The target was a metalloendopeptidase from the fish group Clupeocephala, possibly a single domain of the full protein. The binding site consisted mostly of loops, with a few helix and strand residues.

Target sequence: MTFHLSASSELLMEGDLVVPRTRNALACWNNNCLWKKSSNGKVEVPYTVNSQFSSAAKRKIQNAMATFNRKTCVQFVARSTQRDYISIENRDGCFSSLGRTGGKQVVSLQKNGCVYHGIIQHELNHALGFYHEQTRSDRDQYVKINWNYINPRMTHNFKKQRTNNLNTPYDYSSVMHYGRTAFTVQNGRETITPIPNRRVKIGQRQGLSTTDILRINKLYGC

Starting nanobody (VHH) sequence: EVQLVESGGGVVQPGGSLRLSCAASGFTISGYSLEWYRQAAGIERELIASIKLSGRRAYVDSVKGRFTISRDNSENTMYLQMNSLRAEDTGLYYCTANPFFGADFGEFFTNYWGQGTLVTVSS

The predicted pose of the binder on its target:
Amino acid sequence: MTFHLSASSELLMEGDLVVPRTRNALACWNNNCLWKKSSNGKVEVPYTVNSQFSSAAKRKIQNAMATFNRKTCVQFVARSTQRDYISIENRDGCFSSLGRTGGKQVVSLQKNGCVYHGIIQHELNHALGFYHEQTRSDRDQYVKINWNYINPRMTHNFKKQRTNNLNTPYDYSSVMHYGRTAFTVQNGRETITPIPNRRVKIGQRQGLSTTDILRINKLYGC
Amino acid sequence: EVQLVESGGGVVQPGGSLRLSCAASGFTISGYSLEWYRQAAGIERELIASIKLSGRRAYVDSVKGRFTISRDNSENTMYLQMNSLRAEDTGLYYCTANPFFGADFGEFFTNYWGQGTLVTVSS
């Protein structure tokens, strides 16, 4: 039986990625769904922030964006008339589309649970075209997926994706990496275990790692 | 210690009502989507109801109109009101808390399960 979301909810993959109503965006990486680089070498990503967010929340969002602006050629800029833009909205959960979809695209940051530095950066990084780390095509060299402990409804969240790894190593400290017990059916049982060293930390949400930043710069030719 | 504890299960006649509670300790539910699952003997757990951080609710067809999920963030508790109970509603009822990366920063992005409360609908 398929569990149906309400009419106002998006269908999600990997927990927080919007599934396109058509299947075309599944190949988005190969179809050049990147934000466009201008002649000055910058990649401007226009955005709006919904008025439901408090001044404090807006400051947290701006602070999270500042890391991208400072450390990469990707520049989040206040939208004026641009057709393609991110609309930051207080919807039901933390989620984003993968890459540039054309037109308005929502980055949802639920005001009570998603307005944290690393979570904001995580969702913005999806909008730049990055999947979760543990869905890399080479992930099985770095983590064991314990399928028996994954909620059967959620096993699709652990399927490997066809990824361009940009000649970068697997990064356990990526802000895009799941934690050890994501989607578990039994409290305390790991669904993801790093290998060979099971003590390596995963699932941090403090912010973009050095490798996260490197990947943005490689992907966009900064 | 992090816990979800269900209560309110029991034996009820067809057409009767029960109210299940799911109390959280060791974390706050305000950053979580909350769900109820049902497991009949010999069958996998079935998602039956969910309530999002916003309060938006969703149900599977078999319980729509009869069951109501709700949450009370101030009491750190969620509920399942079950009306017009049927024999096929018999089973073990679990609550769960699922993060959409909205859990308190510096704690966990894990989901939590209760131990279950038994509901028996029989004459």

All structures and binding effects were computed, and none of these nanobodies was made or assayed. Residues are numbered sequentially along each chain, without an antibody numbering scheme.

In the starting model, binder CDR2 residues K52, L53 and S54 gathered around target D92. Binder T110 and N111 in CDR3, with framework W113, hydrogen-bonded to the target loop spanning T181 to N187, while binder F109 rested against target I119. Binder E35, Y37 and L47 met target R153.

The first trial, E35Y in CDR1, was predicted to diminish binding sharply. The glutamate had formed a salt bridge with target R153, which a bulkier, neutral tyrosine cannot reproduce. That loss may have contributed, but the variant could not be placed reliably on the target.

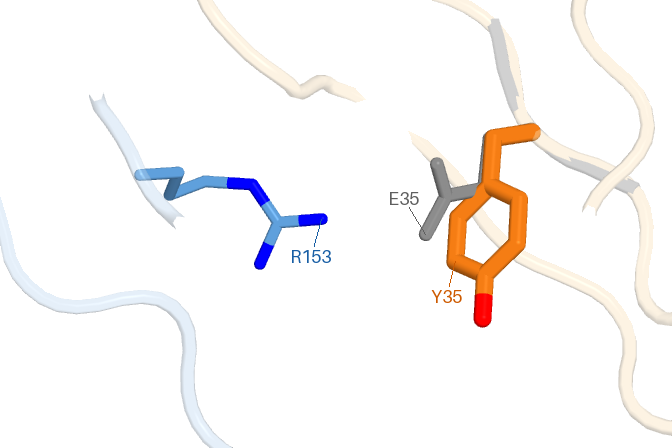
E35Y overlaid on the earlier pose near target R153, with the old side chain in gray, the new one in orange and target residues in blue. Throughout, dashed lines are the polar contacts of just the one model drawn; the discussion ignores those that don't recur across predictions.

F109Y in CDR3 was predicted to be tolerated, with no clear gain, so the starting design remained the running best. Phenylalanine had packed against target I119, whereas tyrosine only grazed target G113, Y116 and I119. The added hydroxyl apparently found no useful partner.

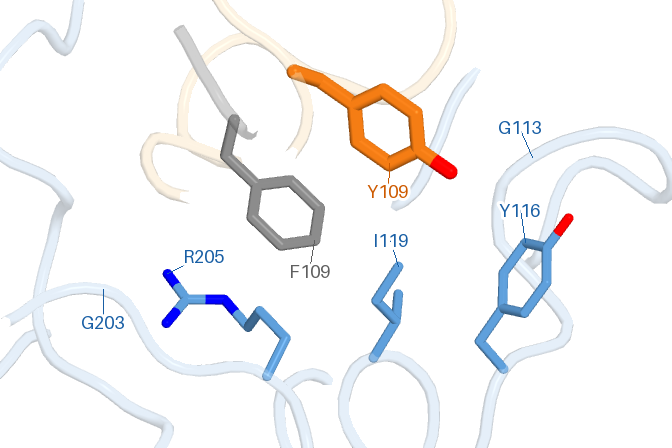
F109Y with target G113, Y116, I119, G203 and R205.

With S50F in CDR2 and T110L in CDR3, the modelled interaction got weaker. Binder S50 had made no stable contact, but T110 had hydrogen-bonded to both the backbone and the side chain of target T181. Either the lost threonine hydroxyl or the added aromatic bulk could have been responsible, and no dependable pose emerged to separate them.

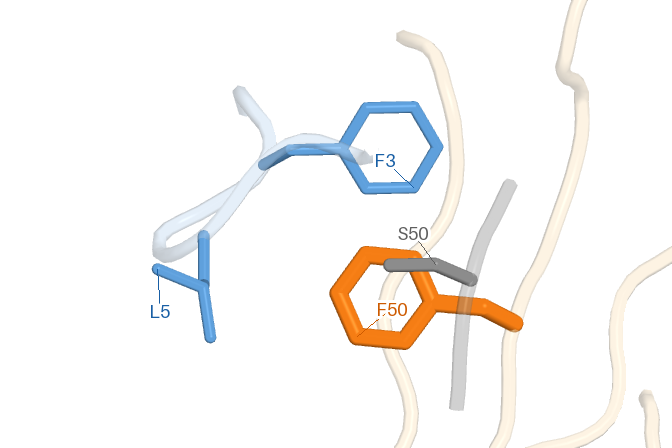
S50F beside target F3 and L5.

S54N in CDR2 was predicted to be damaging. Serine had hydrogen-bonded to target D92 through both its backbone and its hydroxyl. The longer amide may have fitted this close arrangement poorly, although the variant's placement was uncertain.

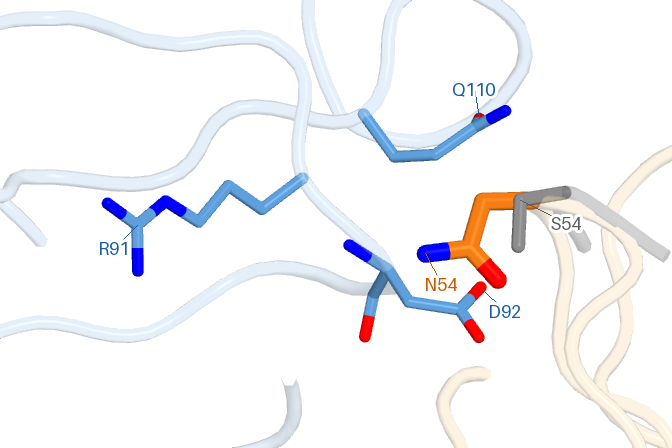
S54N overlaid on the earlier pose, with target R91, D92 and Q110.

Combining K52R in CDR2 with G102S in CDR3 left predicted binding about the same, and neither was kept. Where lysine had simply rested against target D92, arginine added a salt bridge and a hydrogen bond to its backbone. Binder position 102 lost a glancing contact with target C94, and the shifted pose brought binder S30, F100 and F101 against target N112, G93 and C114, respectively. These additions did not explain the flat result.

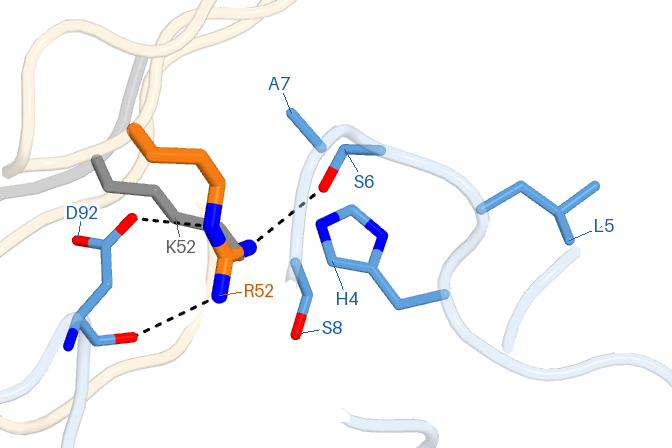
K52R with target D92 and the stretch from H4 to S8.

F105N in CDR3 was predicted to be neutral and was not carried forward. The ring had only brushed target R205, and asparagine had no lasting partner, so little seemed to be at stake. The pose shifted, setting binder F109 against target Y178 and A182.

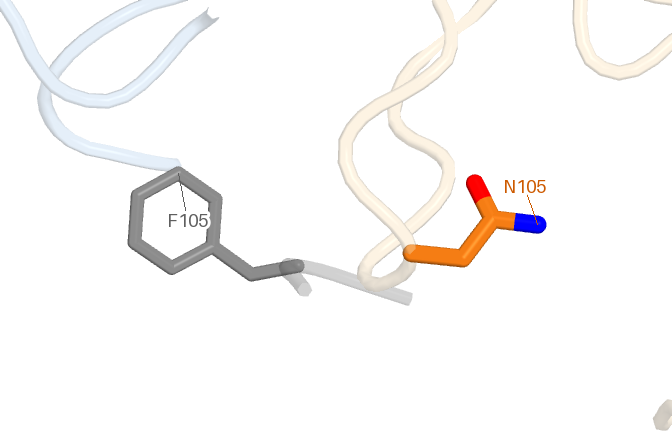
F105N with the old binder overlaid on the new pose and no target residue near enough to draw.

The CDR3 pair F100P and E107D was predicted to boost binding and became the running best. Phenylalanine had skimmed target G15, C94 and C114, whereas proline, in a shifted pose, nestled against target G93, C94, G113 and C114. Its compact, rigid ring plausibly suited a surface made of small residues. Neither acid at binder position 107 made steady contact, but the two mutations were not tested separately.

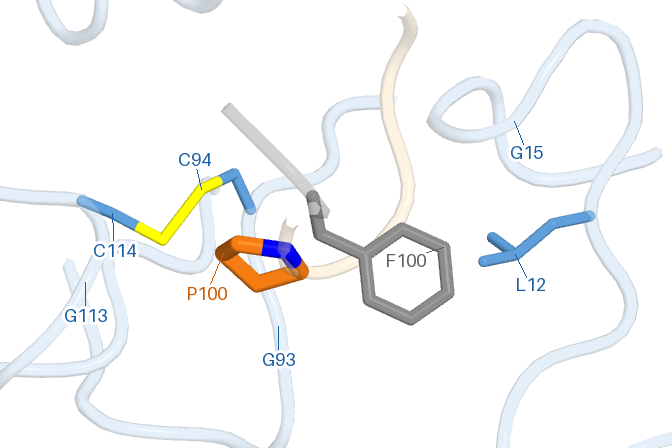
F100P with target L12, G15, G93, C94, G113 and C114.

On this background, F109G with N111Q made the modelled interaction much weaker. Binder F109 had packed against target Y116 and I119, while N111 had hydrogen-bonded to the backbone of target F183 and T184. The variant both removed the ring and lengthened the amide, and it gave no reliable pose to show which mattered.

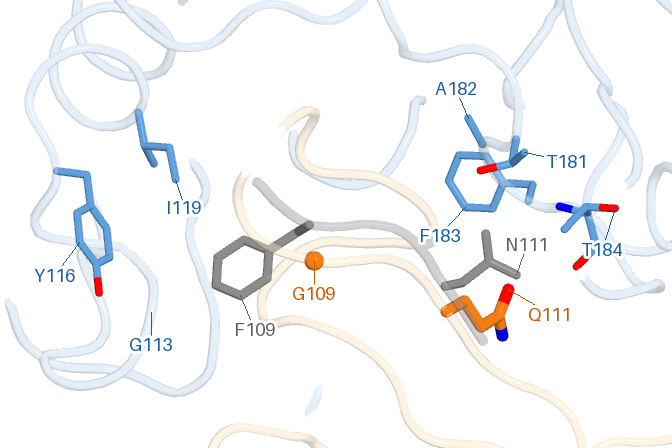
F109G and N111Q with target residues including Y116, I119, F183 and T184.

S54K and R56N, both in CDR2, were together predicted to diminish binding. Lysine gave up serine's hydrogen bonds to target D92, lying against it instead and reaching the backbone of target N90. Asparagine lost arginine's faint contact with target D92. As the pose moved, binder E35 regained its salt bridge with target R153, but binder P100 left target C94 and G113, and binder N111 lost its bond to target T184. As with S54N, a longer side chain at binder position 54 may have been a poor fit.

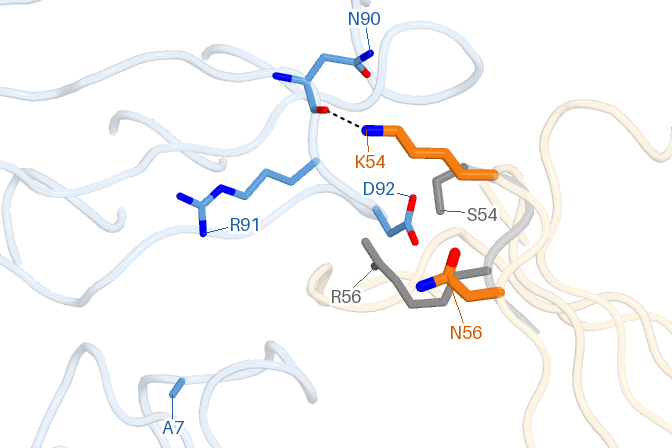
S54K and R56N with target A7, N90, R91 and D92.

Pairing E35Y with F109G was predicted to be damaging. Glycine lost the packing against target Y116 and I119, and the pose shifted so that target C94 exchanged its contact with binder P100 for a backbone hydrogen bond with binder F101. Binder position 35 had no steady contact before or after, so a broken salt bridge could not explain this result.

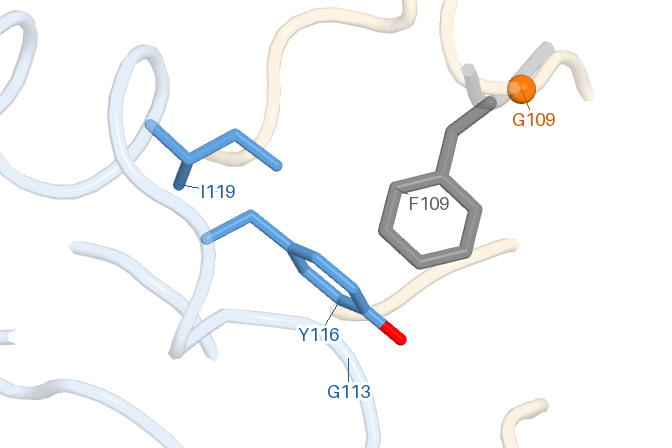
F109G with target G113, Y116 and I119.

The modelled interaction got weaker with N111F alone. Phenylalanine still lay against target F183 but could not supply the amide's hydrogen bonds to the target backbone. In the altered pose, binder E44 met target P152 and binder F108 met target H122 and R205. However, binder S54 lost its backbone bond to target D92, and binder P100 parted from target G93 and C94. The asparagine therefore probably helped hold the nanobody in register.

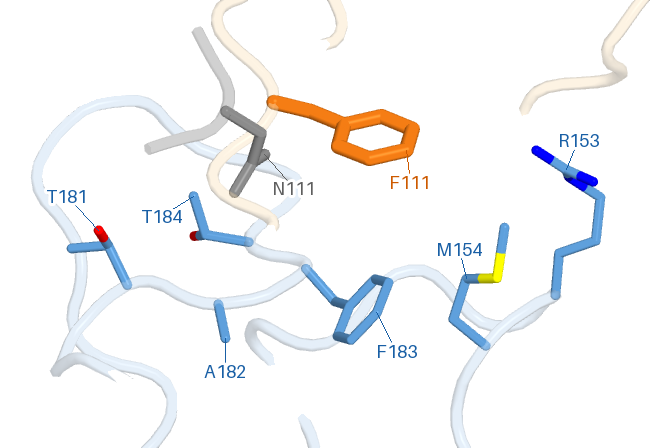
N111F with target R153, M154 and T181 through T184.

F109G combined with N111E was predicted to be severely damaging, and the complex could not be modelled with confidence. Glycine removed the ring that had met target Y116 and I119. Glutamate is longer than asparagine and, when charged, cannot donate a side-chain hydrogen bond, which may have made it a poor partner for the backbone of target F183 and T184.

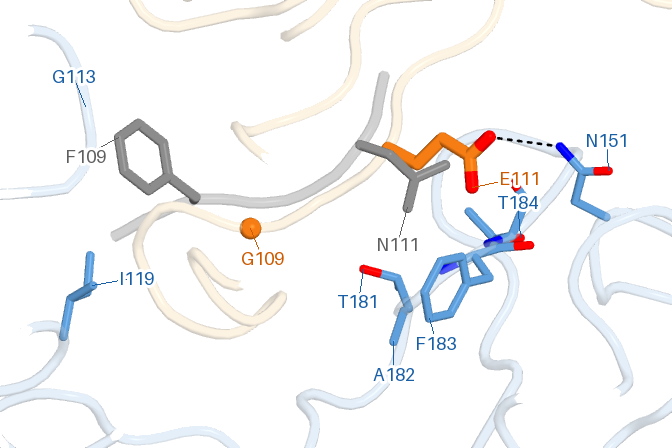
F109G and N111E with target residues including I119, N151, F183 and T184.

F109G by itself was predicted to be advantageous and joined the running best. The packing against target Y116 and I119 disappeared, while the backbone of binder G31 gained a hydrogen bond to target Q110. Local contacts did not explain the gain, though glycine's flexibility may have let CDR3 settle more comfortably. This trial also implicated N111Q, N111E and E35Y in the earlier predicted losses, at least when accompanied by G109.

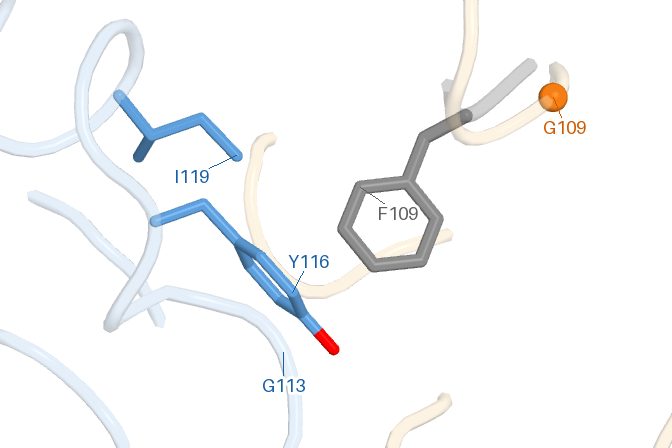
F109G beside target G113, Y116 and I119.

S30Y in CDR1 with P100L in CDR3 was predicted to diminish binding greatly. Tyrosine kept serine's hydrogen bond to target N112 and added packing there. Leucine retained only target G93, losing proline's contacts with target C94, G113 and C114, including a backbone-to-backbone bond with C94. The shifted CDR3 made new contacts with target G179 and F183, but binder G31 and F101 released target Q110 and H122, respectively. Losing proline seemed the likelier cause, although it was not isolated.

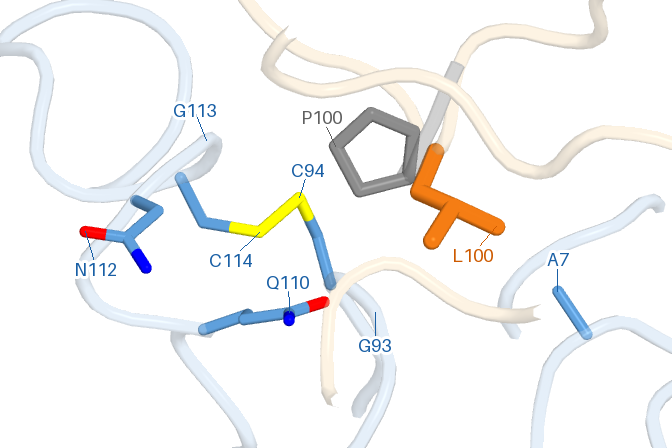
P100L with target residues including G93, C94, G113 and C114.

With L53S in CDR2, the modelled interaction got stronger, and the mutation was kept. Leucine had leaned against target Q110, whereas serine hydrogen-bonded to it. A small hydroxyl side chain probably suited this polar amide better than a hydrocarbon did. Binder F101 lost its contact with target H122, which suggested that this contact was dispensable.

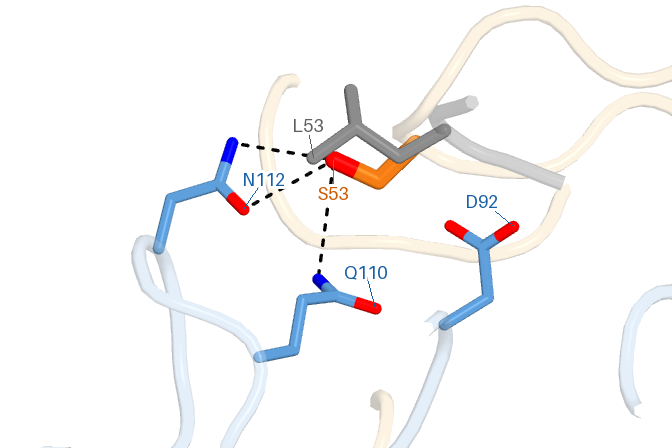
L53S with target D92, Q110 and N112.

The highest-ranked design carried L53S, F100P, E107D and F109G, and was predicted to bind far better than the starting nanobody, with a confidently modelled interface.

Final sequence: EVQLVESGGGVVQPGGSLRLSCAASGFTISGYSLEWYRQAAGIERELIASIKSSGRRAYVDSVKGRFTISRDNSENTMYLQMNSLRAEDTGLYYCTANPPFGADFGDFGTNYWGQGTLVTVSS

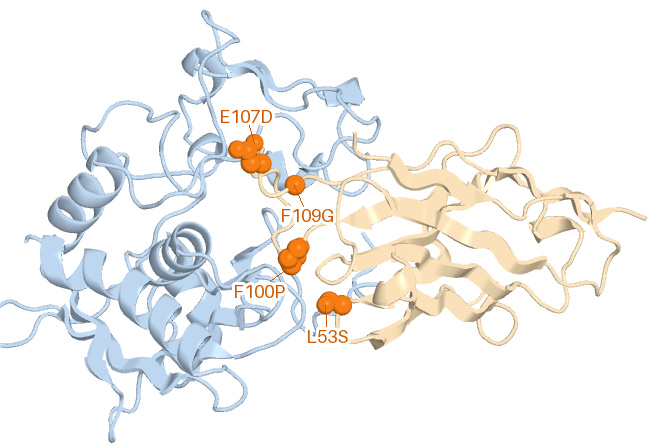
The final complex, with the target in pale blue, the binder in pale orange and side chains that differ from the start as orange spheres.

Overall, the predictions favored small polar side chains in CDR2, with serines at binder positions 53 and 54 bonding to target Q110 and D92, and binder K52 and R56 flanking that acid. They favored compact proline at binder position 100 against target G93, C94, G113 and C114. Along the target loop from G179 to N187, binder D104, T110, N111 and W113 supplied hydrogen bonds, largely to the backbone. Glycine was preferred at binder position 109, with the rings of binder F101, F105 and F108 covering target I119 in the final model. The predictions argued against tyrosine at binder position 35, longer side chains at 54 and every tested replacement of N111. Leucine at 100 or 110 and phenylalanine at 50 also appeared unfavorable, although each was examined only as part of a pair.